Engineer: The target is a bacterial DUF433 domain-containing protein, and the binder is an 85-residue minibinder.

Target sequence: MNKTMNDFIVSTPKILGGRPRINNTRVSVCSIAGWYRQGYSPEEISEQYEHLTLAQIYSALAYYHANKLEIERDIHREESEYERLLNEHHTLSKCA

Starting binder: PSEEEEKRIREEEMRKLALAYQRKYVRKFDALIANSDISDEERERKKRELISRIFELVDKVENGEMSIAEAEKEIDKVLKEVISQ

Predicted structure:
Amino acid sequence: MNKTMNDFIVSTPKILGGRPRINNTRVSVCSIAGWYRQGYSPEEISEQYEHLTLAQIYSALAYYHANKLEIERDIHREESEYERLLNEHHTLSKCA
Amino acid sequence: PSEEEEKRIREEEMRKLALAYQRKYVRKFDALIANSDISDEERERKKRELISRIFELVDKVENGEMSIAEAEKEIDKVLKEVISQ
Repeated sequence: MNKTMNDFIVSTPKILGGRPRINNTRVSVCSIAGWYRQGYSPEEISEQYEHLTLAQIYSALAYYHANKLEIERDIHREESEYERLLNEHHTLSKCA
Repeated sequence: PSEEEEKRIREEEMRKLALAYQRKYVRKFDALIANSDISDEERERKKRELISRIFELVDKVENGEMSIAEAEKEIDKVLKEVISQ
């Protein structure tokens, strides 16, 4: 069976807010790219996801590199949210 | 270096650690729960619980109550607990 890159990566409104994801999963390209940016190889990433094939992981990384600005904005948005949550934690814990 | 500067350096180190743990373990959580048939609302609730527990453990590391190695083992335990609830 022949597969194309479009068979692996999809965007669906109301699933993960329409963010690109591996087809038939709730695993976003952003999540795979996040592992990759931390220095994990595709093989190491596959060890985190017992249900994903290397074809799916490489497809997500290919999408990431082809759409780098979009995916890095998503990563940055996530990191900004984590920073905000940490600030709230410290404000509530240390301002009392 | 002054005591104030040493305090700022350590606080920045702990902040970086908390963000690194949040990043790493939220990704592990997402990977482990990817096939679960739970609602998006329940997934977000579990994720927030994990994040809150991580921040508390990093506070303990900062206060000298726990080593980094102990915190990482405890985060793995919390991850399992949160997923299994």

What does the site look like?

Analyst: It includes a helical stretch of the target from E78 to H90, another helical patch around W35, and loop residues such as R26, Y49 and H51. The binder meets it with helix 1, helix 2 and the loop between them. All the structures and binding effects here are computed rather than measured.

Engineer: Each step is compared with the reference, the best design so far. Binder K28, in helix 1, packs on target W35. Rank K28L against the reference: which binds more strongly?

Analyst: Neither; they look equivalent in the predictions. Leucine only grazes target W35 and Q48, so the added hydrophobic surface probably finds little to cover.

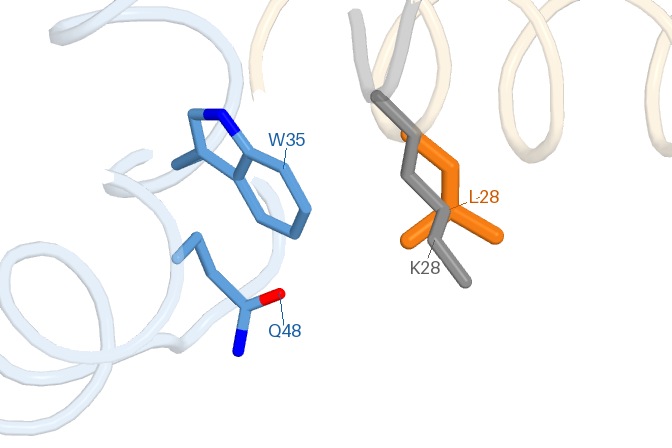
K28L beside target W35 and Q48, with the old side chain gray, the new one orange and target residues blue. In every panel, a dashed line is a polar contact in that particular model; some don't hold up in repeat predictions, and the text doesn't count them.

Engineer: Binder L19, in helix 1, rests on target Y82, E83 and L86. Suppose L19I were introduced. What would happen to binding?

Analyst: Probably little change at all. Isoleucine covers the same residues, and binder Q22 gains a hydrogen bond to the backbone of target Y82. The patch seems to accept either shape.

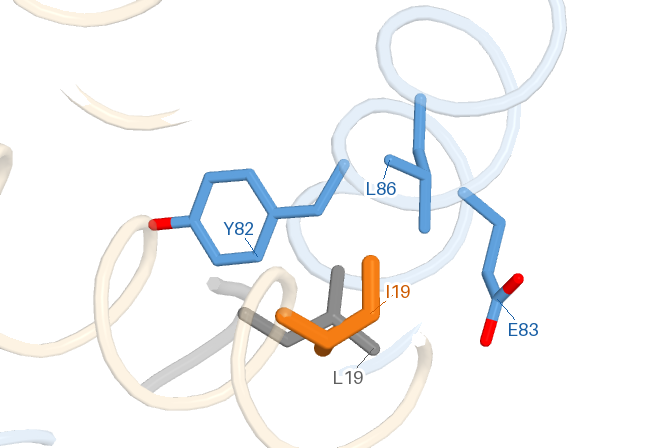
L19I with target Y82, E83 and L86.

Engineer: Binder E56, in helix 2, just brushes target H89. Would E56Y disrupt binding?

Analyst: No, predicted binding looks undisturbed. Tyrosine hardly reaches that histidine either, suggesting the position is too peripheral for a ring to help.

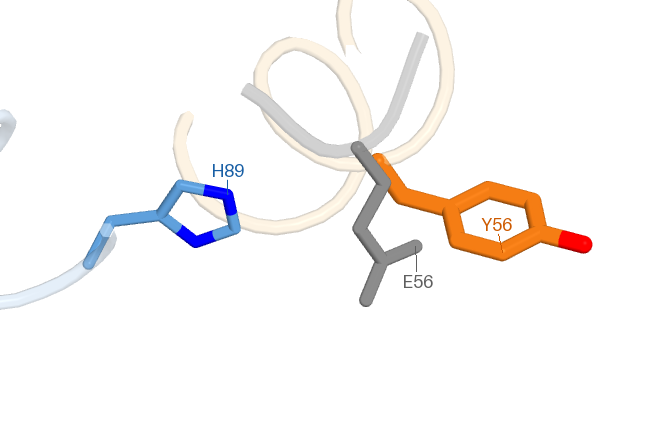
E56Y with target H89.

Engineer: Binder R27, in helix 1, lies against target G34 and W35. How does R27V rank against the reference?

Analyst: They are predicted to bind about equally. Valine keeps the W35 contact but not G34. Binder A31 picks up target W35 as binder K28 leaves it, and binder A34 meets target Y49, so the changes may cancel.

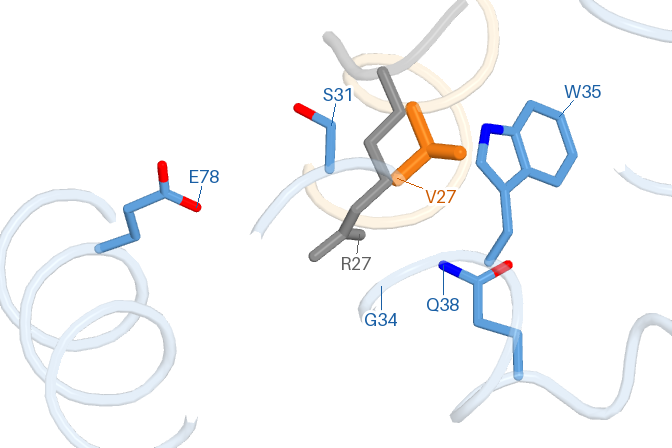
R27V with target S31, G34, W35, Q38 and E78.

Engineer: Binder F55, in helix 2, packs on target L85, L86 and H89. What would F55Y do?

Analyst: Little change is expected. Tyrosine keeps that packing and adds hydrogen bonding to the target backbone at Y82 and L86. The new bonding may only repay the cost of taking a hydroxyl out of water.

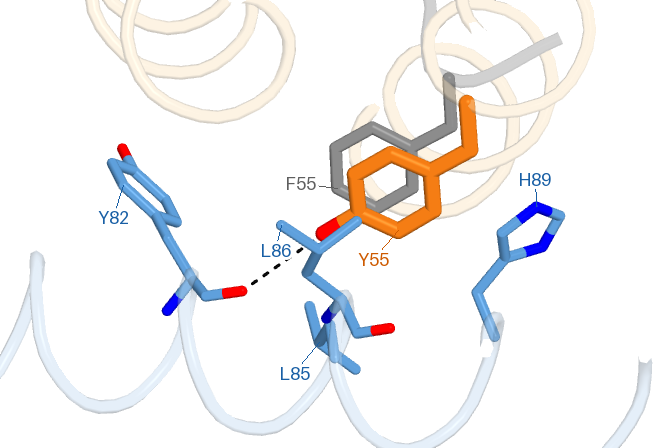
F55Y with target Y82, L85, L86 and H89.

Engineer: Binder R15, in helix 1, leans on target L86 and hydrogen-bonds to target N87. Would R15S disrupt binding?

Analyst: No, modelled binding holds. Serine loses the bond and makes only glancing contact with target L86 and H90. The arginine's contacts appear dispensable, though binder Q22 gains a bond to the target Y82 backbone, which could compensate.

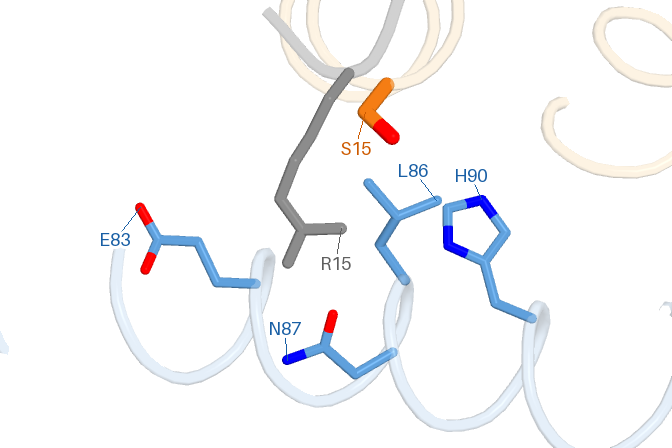
R15S with target E83, L86, N87 and H90.

Engineer: Binder N35, in the loop, sits against target H51. Which binds more strongly, N35Q or the reference?

Analyst: The predictions put them level. Glutamine rests on the same histidine, so a longer amide seems to offer nothing new. With no edit kept, the starting design is still the reference.

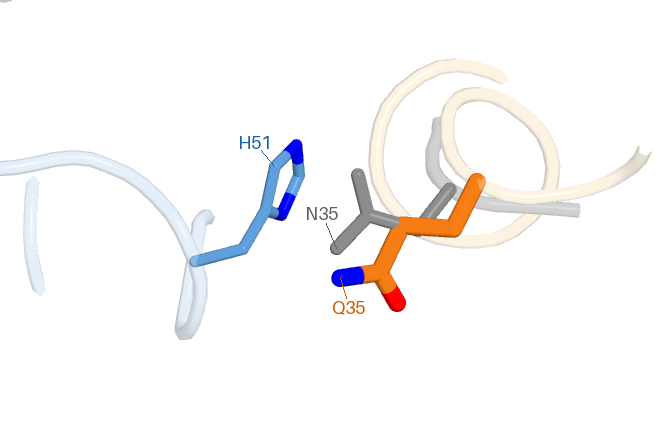
N35Q with target H51.

Engineer: Binder R43, in helix 2, lies close to target R26. Suppose R43E were introduced. What would happen?

Analyst: Predicted binding improves greatly, and this becomes the reference. Glutamate forms a salt bridge with target R26, where two positive charges faced each other before. The backbones of binder A34 and I38 now hydrogen-bond to that arginine too, and binder D40 packs on target I15. Turning repulsion into attraction probably lets the whole loop region settle against the target, outweighing lost packing on target G34 and W35.

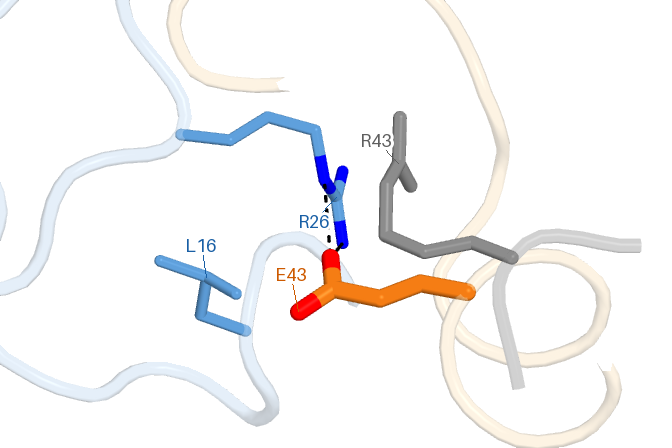
R43E with target L16 and R26.

Engineer: Binder D30, in helix 1, makes only faint contact with target S31 and Y49. Would D30R disrupt binding?

Analyst: No, it enhances predicted binding, so it joins R43E in the reference. Arginine reaches target E78 for a salt bridge, and binder R23 gains contacts with target E79 and Y82. A long, positive side chain seems to suit this acidic stretch, despite coming near target R19.

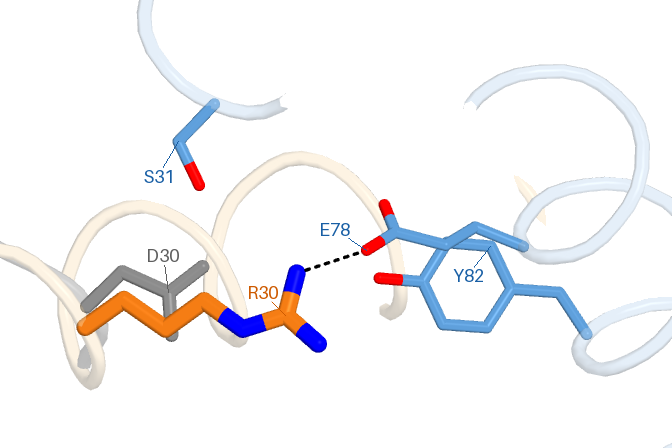
D30R with target S31, E78 and Y82.

Engineer: Binder R30 now pairs with target E78, with target R19 nearby. Rank R30W against the reference.

Analyst: The reference is predicted to bind far more strongly, so arginine stays. Tryptophan gives up the salt bridge and scarcely meets target S31 and Y49, while binder R23 comes off target Y82. Charge and reach evidently count for more here than bulk.

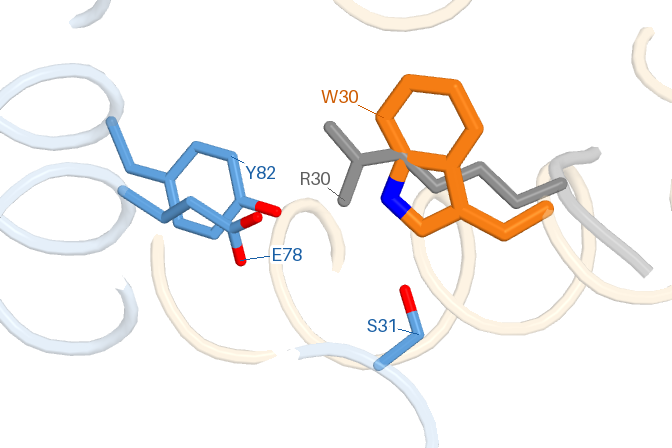
R30W with target S31, E78 and Y82.

Engineer: Binder F55 still lies on target L85, L86 and H89. What would F55Y do in the present reference?

Analyst: It would probably weaken binding, so it is not kept. Tyrosine makes the same contacts as before, but binder Q22 loses the bond it has by now to the target Y82 backbone. The hydroxyl may compete for that spot, though this is uncertain. An edit that looks neutral in one design can carry a cost in another.

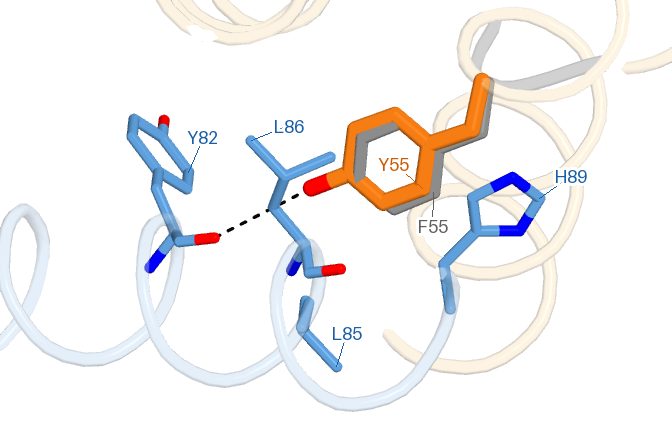
F55Y in the updated binder, with target Y82, L85, L86 and H89.

Engineer: Starting from the same phenylalanine and its packing, would F55L disrupt binding?

Analyst: No, computed binding is about the same. Leucine lets go of target L85 but keeps L86 and H89, adding a backbone hydrogen bond with the histidine. Binder K47 also pairs with target E81, and binder I51 meets target Y82. A ring seems unnecessary here.

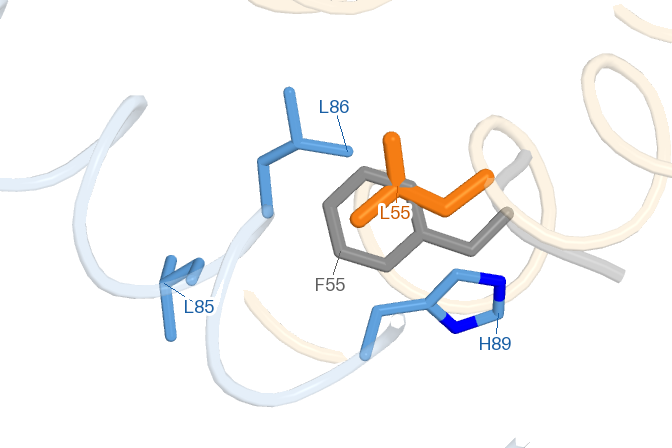
F55L with target L85, L86 and H89.

Engineer: Binder A34, in the loop, shares a backbone-to-backbone hydrogen bond with target R26. Which binds more strongly, A34F or the reference?

Analyst: The reference, by a wide predicted margin. The backbone bond disappears, and phenylalanine packs on target H51, which binder N35 no longer touches. The ring probably pushes the loop out of its close fit, and new packing elsewhere fails to make up for it.

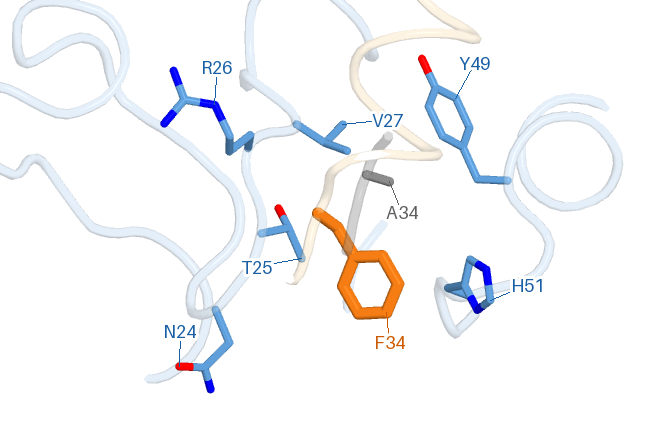
A34F with target N24, T25, R26, V27, Y49 and H51.

Engineer: Binder L19 remains on target Y82, E83 and L86. Suppose it became valine, L19V?

Analyst: Binding would likely stay much the same, although valine only skims those residues and target E79. Together with the isoleucine result, that suggests snug packing here contributes little.

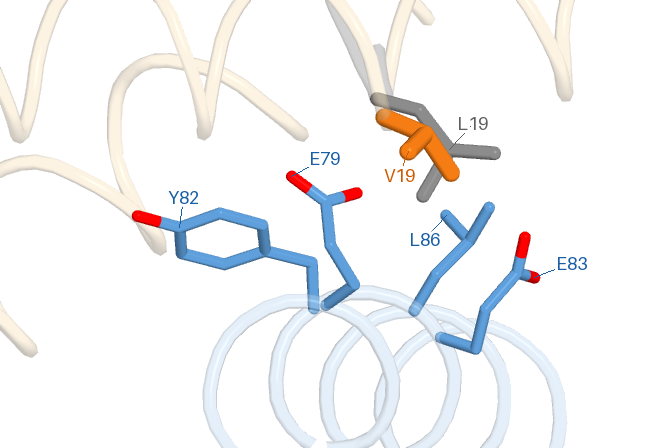
L19V with target E79, Y82, E83 and L86.

Engineer: Binder A18, in helix 1, touches target L86. Would A18F disrupt binding?

Analyst: No, it looks undisturbed in the model. Phenylalanine keeps L86 and extends to target H90. This edge of the site apparently has room for a ring without rewarding one.

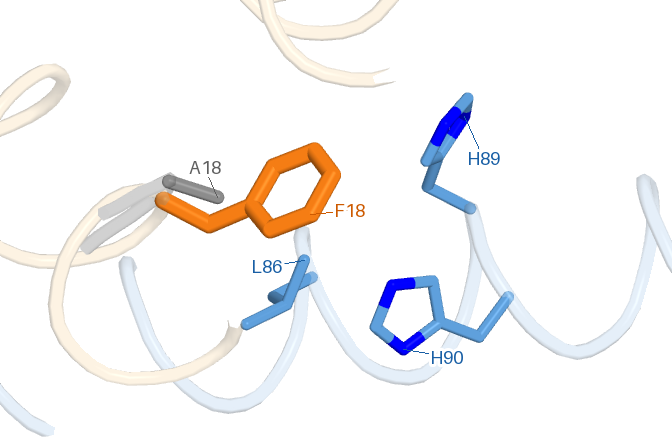
A18F with target L86, H89 and H90.

Engineer: Binder Q22, in helix 1, packs on target Y82 and hydrogen-bonds to its backbone. How does Q22V rank?

Analyst: About level with the reference in predicted binding. Valine keeps the packing without the bond. Binder R27 loses a bond to target Q38, while binder K47 and I51 gain contacts with target E81 and Y82. The glutamine's bond seems expendable, so its loss alone is a doubtful explanation for the second F55Y result.

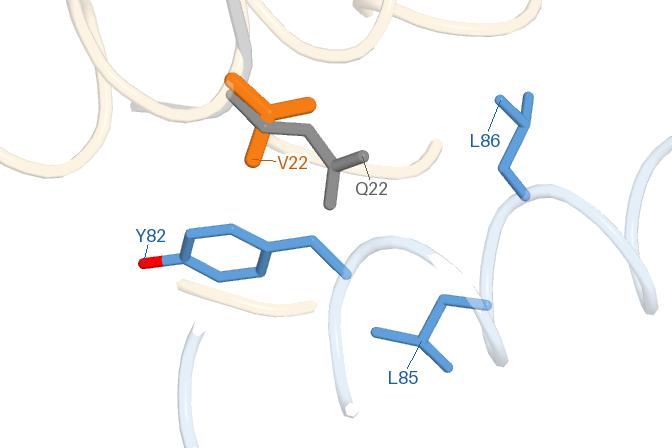
Q22V with target Y82, L85 and L86.

Engineer: In this reference, binder R27 packs on target W35 and hydrogen-bonds to target Q38. What would R27Q do?

Analyst: It would likely improve binding, and it is carried forward. Glutamine keeps both interactions, and binder R23 loses some packing on target E79, so the contacts don't explain the gain. Simply removing the charge may not be the reason either, since valine made no difference in the starting design.

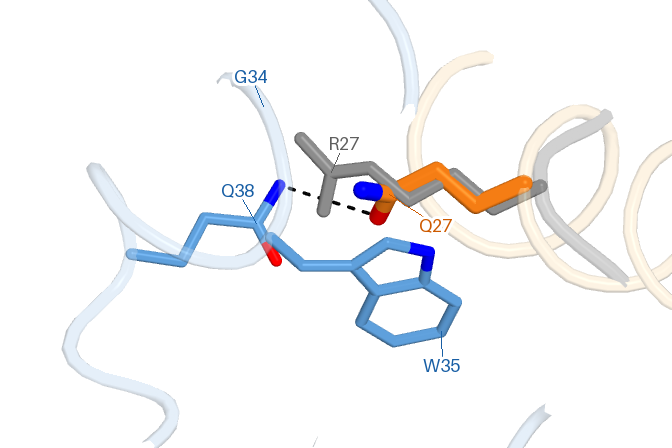
R27Q with target G34, W35 and Q38.

Engineer: Binder E11, in helix 1, has no steady contact with the target. Would E11R disrupt binding?

Analyst: No, predicted binding is essentially unchanged. Arginine just brushes target H90 and finds no charged partner, probably because it lies at the fringe of the site.

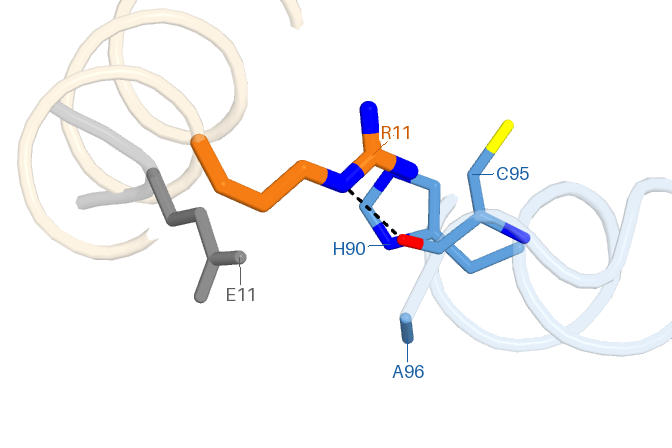
E11R with target H90, C95 and A96.

Engineer: Which design comes out best overall?

Analyst: The one carrying R43E, D30R and R27Q. It is predicted to bind far better than the start, with a confidently modelled interface.

Its sequence is: PSEEEEKRIREEEMRKLALAYQRKYVQKFRALIANSDISDEEEERKKRELISRIFELVDKVENGEMSIAEAEKEIDKVLKEVISQ

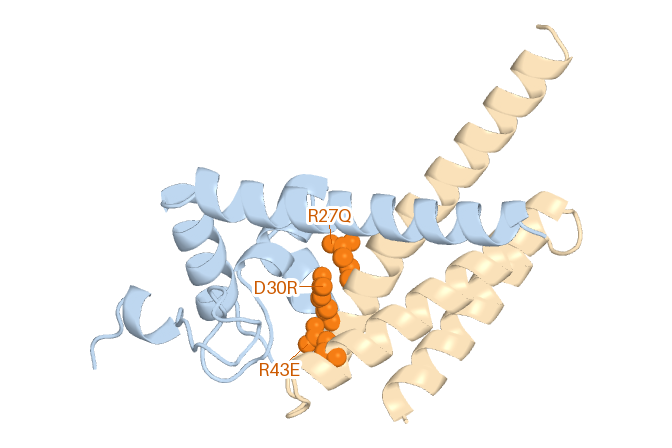
The whole final complex, with the target pale blue, the binder pale orange and the side chains that differ from the start as orange spheres.

Engineer: So what does this target want from a binder?

Analyst: Above all, the predictions favor matched charges: an acid at binder position 43 for target R26, which binder D40 also pairs with in the final model, and arginine at binder position 30 for target E78. They favor a small residue at binder position 34, letting the loop backbone bond to target R26, and glutamine at binder position 27 against target W35 and Q38.

The target's Y82, L85, L86 and H89 supply a packing surface for binder positions 19, 22, 26, 51 and 55. That surface looks tolerant of modest changes, with phenylalanine or leucine serving at 55. Larger side chains at binder positions 11, 18 and 56 bring no predicted gain. The predictions argue against a positive charge at binder position 43, bulky rings at 30 or 34, and tyrosine at 55 once the new salt bridges are in place.